# Substitutions in a minibinder against a bacterial hemerythrin domain-containing protein

Target, a bacterial hemerythrin domain-containing protein: MTPFPFSEREDMLHTEESESASEWSPATLHLVDEHERFRAKMAKWQKALEDSDDAERRRILRDIAAFLDGEVELHARKEDEVYFPALEPYHATLLMYEAHDLIRNEVASFKEALTAWERGELPFSKVQTALERVFTLLHDHFGEEELVYFPAAERNWSEAEKAEVWEKMQAFLRDESETQDTQNQQGGVKR

Starting binder: SLEQKIRKRAAELAQLIRLYKATEDRGDGDDNREELAALEIIIYKYAKRLVELIEEYERERAAA

Here is the predicted structure of the unmutated complex.
Amino acid sequence: MTPFPFSEREDMLHTEESESASEWSPATLHLVDEHERFRAKMAKWQKALEDSDDAERRRILRDIAAFLDGEVELHARKEDEVYFPALEPYHATLLMYEAHDLIRNEVASFKEALTAWERGELPFSKVQTALERVFTLLHDHFGEEELVYFPAAERNWSEAEKAEVWEKMQAFLRDESETQDTQNQQGGVKR
Amino acid sequence: SLEQKIRKRAAELAQLIRLYKATEDRGDGDDNREELAALEIIIYKYAKRLVELIEEYERERAAA
């Protein structure tokens, strides 16, 4: 089946819509910047996997798994815990929470496939298929947010609400950094 | 509950349909077309999920 128009419109968004989005609030621009960085990383990895041997494949796929568990999961949590709850009084949000859960489930399936491939129990093509499902879901999700949900937030939020959302997102990030620092220092040398 | 999920989904679908109509009435050229296309897909996803929830609800009532 032909893919949904979203993938084609993502190219148009990148080219023509960025000028109007430059007036968006810091919270929304932060999330858009992450989308752009994630797209760039995903494209680079997909290309690297095309010409890789198994040692390179293993390293790249492990980096991808870390990215999905780290940067992508933190991005989703900022949206789940701060951004979308603030949008709920004004706009439908259920699809966004459900998309994050679906992506988490497909990430888990990808990681299972990666482990099975590393043990010789699964061909590489099955890991590739699982990864492609995750990346497709992410691209579709980013497009929906940028075309519908982020504009809805920017149209409905007051300047005070925009500032509050951004402050809460920054505080959320500080709390997560403190938790990770504590976990990372558990077995290491400390000052 | 399943009934609460159905009510919430239906309420949000109604919001999205109203947004679609408001967006259509604005008529803002190329930006309008992309927004409407995205909304059509989102509305379809909502409707599909709503039907699934209603069918599940009816199965539970039939089994009780």

All structures and outcomes here are computed predictions, not laboratory measurements.

## Design 1

The binder receives K8→E and L16→V in helix 1, and A38→D and I42→F in helix 2. K8, L16 and A38 touch target L94, A92 and L147, respectively, while I42 sits among target L95, E144, V148 and Y149. The calculation strongly disfavors the combination and yields no reliable complex. A carboxylate beside a leucine, or a bulky ring in an enclosed site, could be responsible.

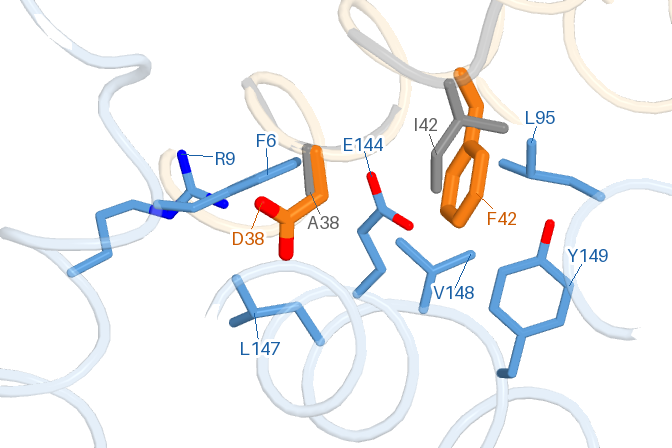
I42→F and A38→D near target L95, E144, L147, V148 and Y149, with the variant overlaid on the earlier pose (old side chains gray, new orange, target blue). Here and below, any dashes link polar atoms that lie close in one sampled model; the discussion ignores those that don't recur across predictions.

## Design 2

K8→I replaces the binder lysine beside target L94, and I42→D the isoleucine against target L95, E144, V148 and Y149. The predicted loss is large, and the binder cannot be placed with confidence. Aspartate would put a negative charge among hydrophobic groups and near target E144, a plausible cost, although K8→I may contribute.

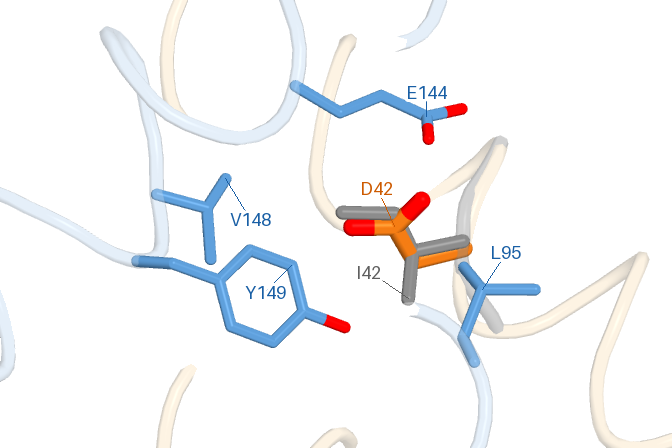
I42→D with target L95, E144, V148 and Y149, the variant overlaid on the earlier pose.

## Design 3

This design combines Q15→N and A37→L. Binder Q15 hydrogen-bonds to the backbone of target A92, in a loop, while A37 has no lasting target contact. By the model, the variant is much less likely to bind, and its position is unresolved. Asparagine, one methylene shorter, may fail to reach the loop, but its effect is not isolated.

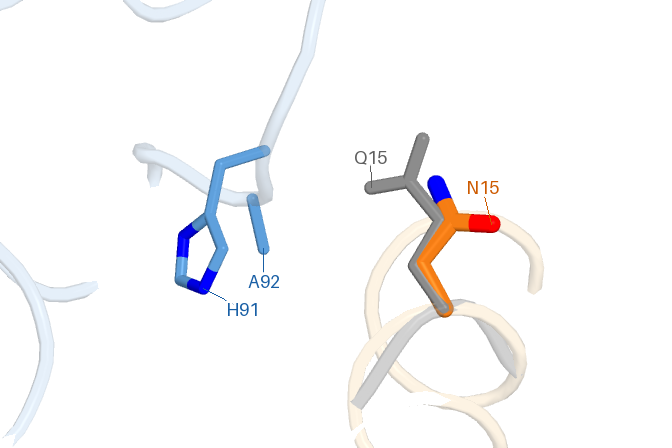
Q15→N beside target H91 and A92, the variant overlaid on the earlier pose.

## Design 4

The substitutions are R9→Q, D31→E, E34→G and K45→R. Binder R9 touches target L94 and pairs with E98, and binder K45 touches target L95 and pairs with E144. E34 rests against target L147, and D31 makes no consistent contact. The set is expected to hurt badly, and no dependable pose emerges. Glutamine cannot form a salt bridge and glycine may loosen helix 2, but the cause remains open.

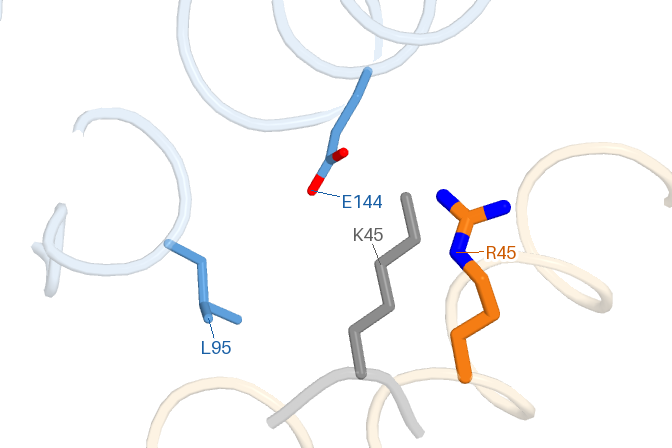
K45→R with target L95 and E144.

## Design 5

E34→A and A38→G trim two helix 2 residues of the binder that both touch target L147. The pair is predicted to be very harmful, leaving no credible binding mode. Shrinking both together may leave that leucine uncovered or weaken the helix.

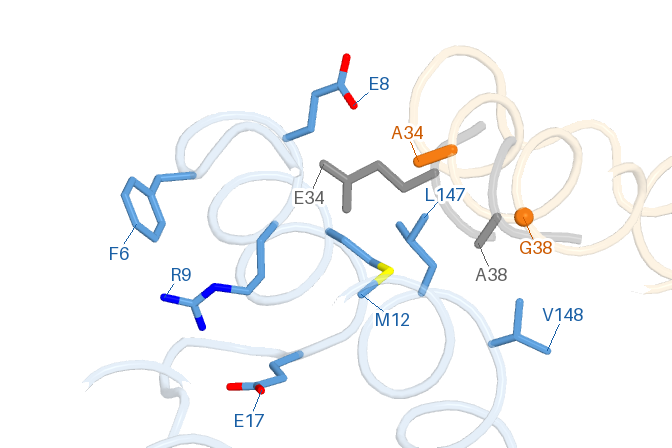
A38→G and E34→A near target M12, L147 and V148.

## Design 6

R9→F replaces the binder arginine that touches target L94 and forms a salt bridge with E98. It comes with D30→R, at a helix 2 position with no regular target contact. The result is a predicted gain, and both substitutions carry forward into a new best design so far.

F9 lies against target L94 and E98, while R30 makes no stable contact here. Binder K5 and R49 now form salt bridges with target E98. The ring probably gives the leucine a better hydrophobic partner while other basic residues satisfy the acid, though R30 may also contribute.

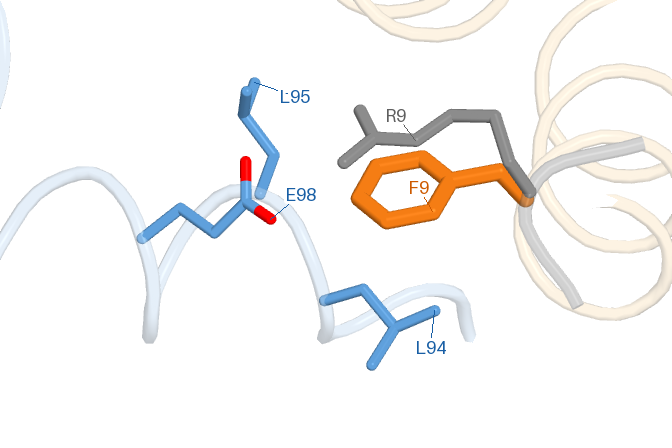
R9→F with target L94, L95 and E98.

## Design 7

L19→V shortens a helix 1 residue that only grazes target H91 and R155, and G29→S alters a binder loop position with no persistent contact. The calculation favors this design, which becomes the best design so far.

V19 settles against target H91, while S29 remains unengaged. Binder R26 gains contact with target R155, and binder E34 loses its packing against target L147. A β-branched side chain may fit the histidine better, although the serine could matter too.

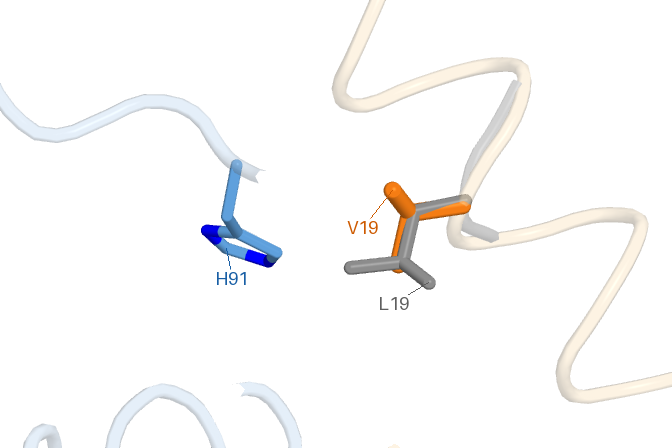
L19→V beside target H91, the old binder overlaid on the new pose.

## Design 8

K45→Y and Y46→W change neighbors in binder helix 2. Both original residues touch target L95; K45 also pairs with target E144, and Y46 hydrogen-bonds to the backbone of target L94 and L95. A large loss is predicted.

The binder moves. Y45 merely brushes target L102, and W46 contacts target L95, E98, A99 and L102 without the backbone bonds. Binder Q15 also loses its hydrogen bonds to the target loop. The new hydrophobic contacts apparently cannot replace these polar anchors.

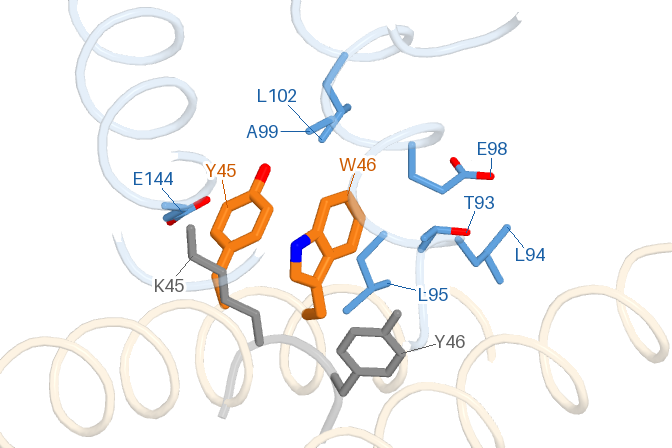
Y46→W and K45→Y with target L94, L95, E98, A99, L102 and E144.

## Design 9

S29→A changes the unengaged binder loop residue, and E35→D shortens the helix 2 glutamate that forms a salt bridge with target R155. The model rates this design much less likely to bind.

A29 stays clear of the target, and D35 scarcely reaches target R155. The binder repositions, with L39 losing target V148 and I42 losing target L95. The correct charge probably needs glutamate's length to be useful here.

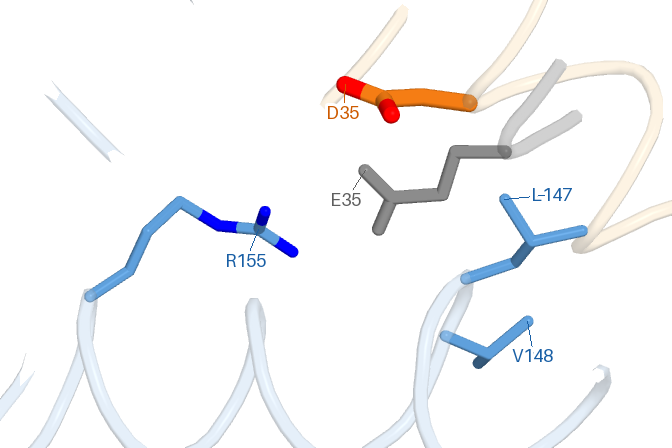
E35→D with target L147, V148 and R155.

## Design 10

This design carries E12→Q, Q15→R, R30→D and K45→A. Binder E12 touches target A92 and L94 and bonds to the backbone of T93 and L94. Q15 touches target H91 and bonds to the backbone of Y90 and A92. In the best design so far, R30 touches target M12 and pairs with E17, while K45 engages target L95 and E144. The combination is strongly disfavored.

In the altered pose, Q12 keeps the glutamate's contacts, but R15 bonds instead to the backbone of target E88 and P89. D30 disengages, and A45 only skims target L95. Losing two salt bridges and displacing the loop bonds could together explain the outcome.

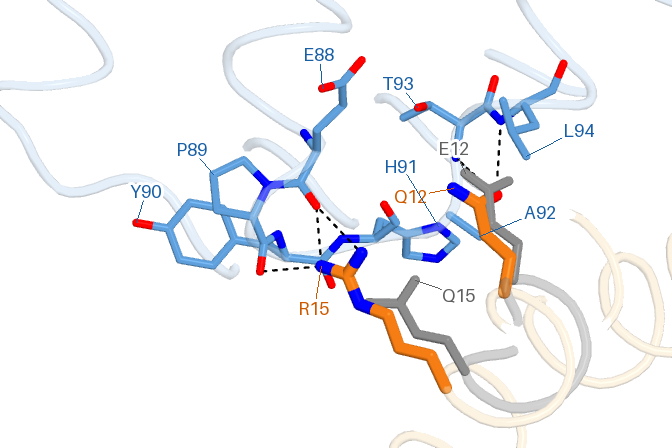
E12→Q and Q15→R along target E88 to L94.

## Design 11

Helix 1 receives R18→E and V19→I, and helix 2 receives E34→L and A38→G. Binder R18 has no sustained contact, V19 touches target H91, and A38 lies against target L147, which E34 only grazes. The set is expected to help, and all four enter the best design so far.

I19 retains target H91 and E18 remains free. L34 lightly touches target L147, as G38 does L147 and V148, and binder Q15 loses its bond to target Y90. These contacts do not explain the gain. A38→G also occurs in design 5, so its acceptability seems to depend on context.

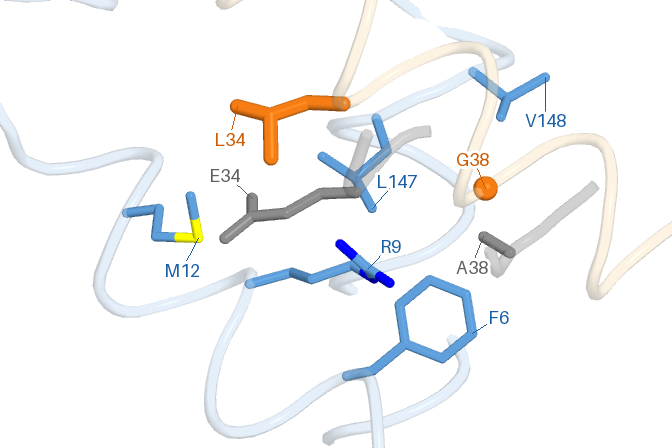
E34→L and A38→G near target M12, L147 and V148.

## Design 12

R30→Q and L39→F replace binder helix 2 residues that touch target M12 and V148, respectively. The pair is predicted to be harmful.

Q30 contacts target M12 and E16, F39 retains target V148, and binder K45 adds packing against target E144. Lost contacts are thus not the evident cause. Removing a positive charge near target E16 and E17, or crowding the valine, may be.

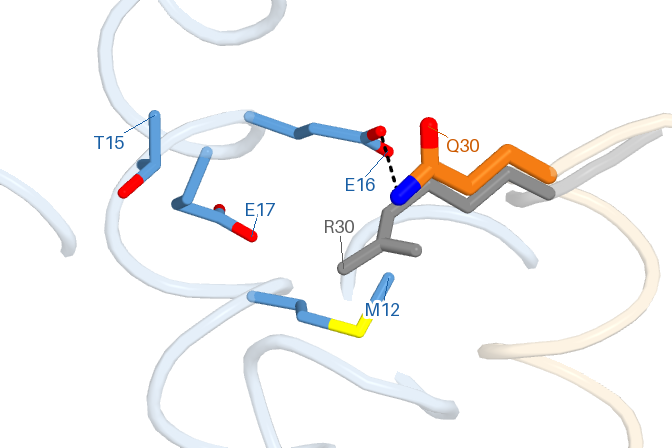
R30→Q with target M12, T15, E16 and E17.

## Design 13

A37→Y enlarges a binder residue with no firm target contact, and I42→R replaces the isoleucine against target L95, V148 and Y149. The calculation disfavors the pair by a wide margin.

Y37 reaches target L147. R42 keeps the isoleucine's partners, pairs with target E144 and hydrogen-bonds to Y149. However, binder Q15 loses its bond to target A92, and binder K45 its contact with target L95. As in designs 1 and 2, the site may prefer a compact aliphatic residue, although Y37 could share the blame.

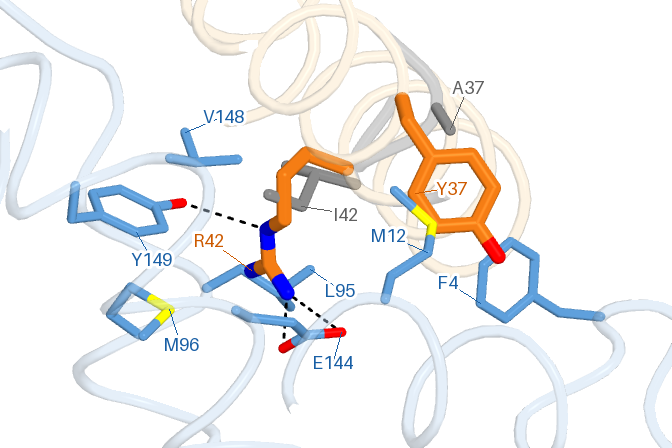
I42→R and A37→Y near target L95, E144, V148 and Y149.

## Design 14

E12→I and Q15→M make two helix 1 residues hydrophobic. Binder E12 bonds to the backbone of target T93 and L94 and touches A92 and L94; Q15 bonds to the backbone of target A92 and touches H91. The predicted loss is large.

I12 contacts target L94 and L95, and M15 target A92, but the hydrogen bonds vanish. Binder K5 also loses its salt bridge with target E98. The loop's exposed backbone probably needs polar partners.

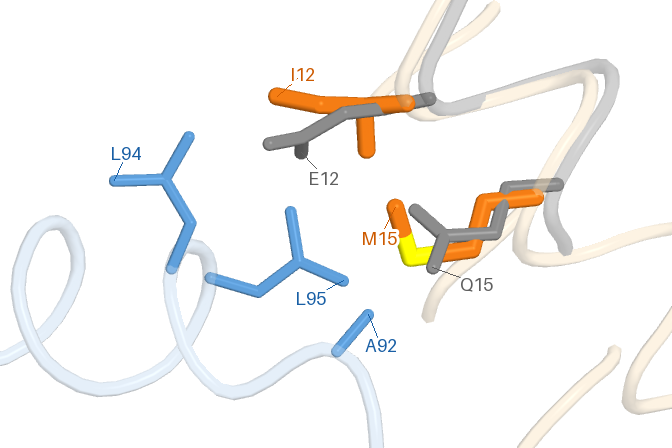
E12→I and Q15→M with target A92, L94 and L95, the old binder overlaid on the new pose.

## Design 15

L34→P and R49→Q both fall in binder helix 2. L34 brushes target L147, while R49 lies against target E98 and forms a salt bridge with it. These substitutions are expected to hurt.

P34 still grazes target L147, but Q49 hardly meets target E98. The lost charge pair is a likely cause, and proline may also strain the helix.

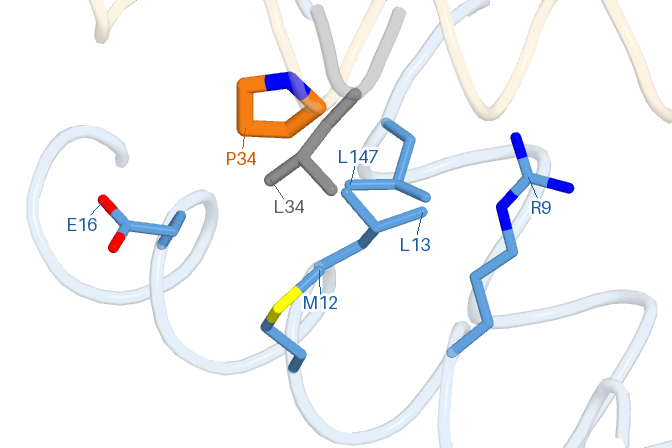
L34→P near target M12 and L147.

## The resulting binder

Design 11 is the best overall, with a confidently modelled interface and a large predicted gain over the start. It carries R9→F, R18→E, L19→I, G29→S, D30→R, E34→L and A38→G.

Final binder: SLEQKIRKFAAELAQLIEIYKATEDRGDSRDNRLELAGLEIIIYKYAKRLVELIEEYERERAAA

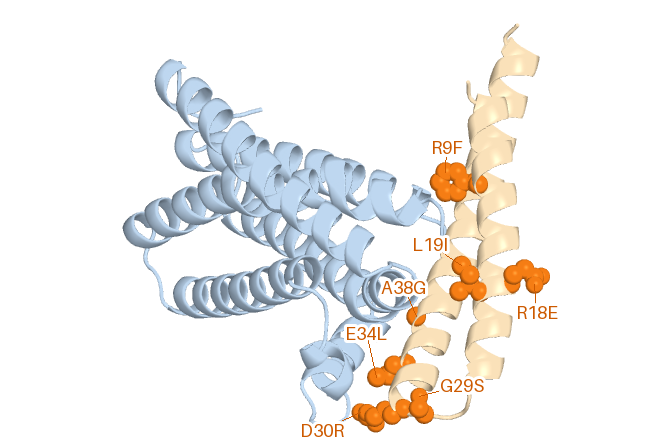
The whole final complex, with the target pale blue, the binder pale orange and side chains that differ from the start as orange spheres.

## What the predictions favor

No substitution is tested alone, so these preferences are inferred. The predictions favor hydrophobic cover for target L94, L95, V148 and Y149, supplied by an aromatic residue at binder position 9, aliphatic residues at 39 and 42, and Y46. Valine or isoleucine at binder 19 suits target H91, and L16 covers target A92.

They also favor side-chain hydrogen bonds from binder E12, Q15 and Y46 to the backbone of target A92 to L95. Salt bridges surround these contacts: binder K5 and R49 with target E98, binder K45 with target E144, and binder E35 with target R155. Arginine at binder 30, beside target M12, also appears preferred.

The calculations argue against charge or aromatic bulk at binder 42, hydrophobic replacements for the backbone-bonding residues, shortening Q15 or E35, and removing the charge at 45 or 49. Added contacts do not reliably bring a predicted gain when existing anchors are lost.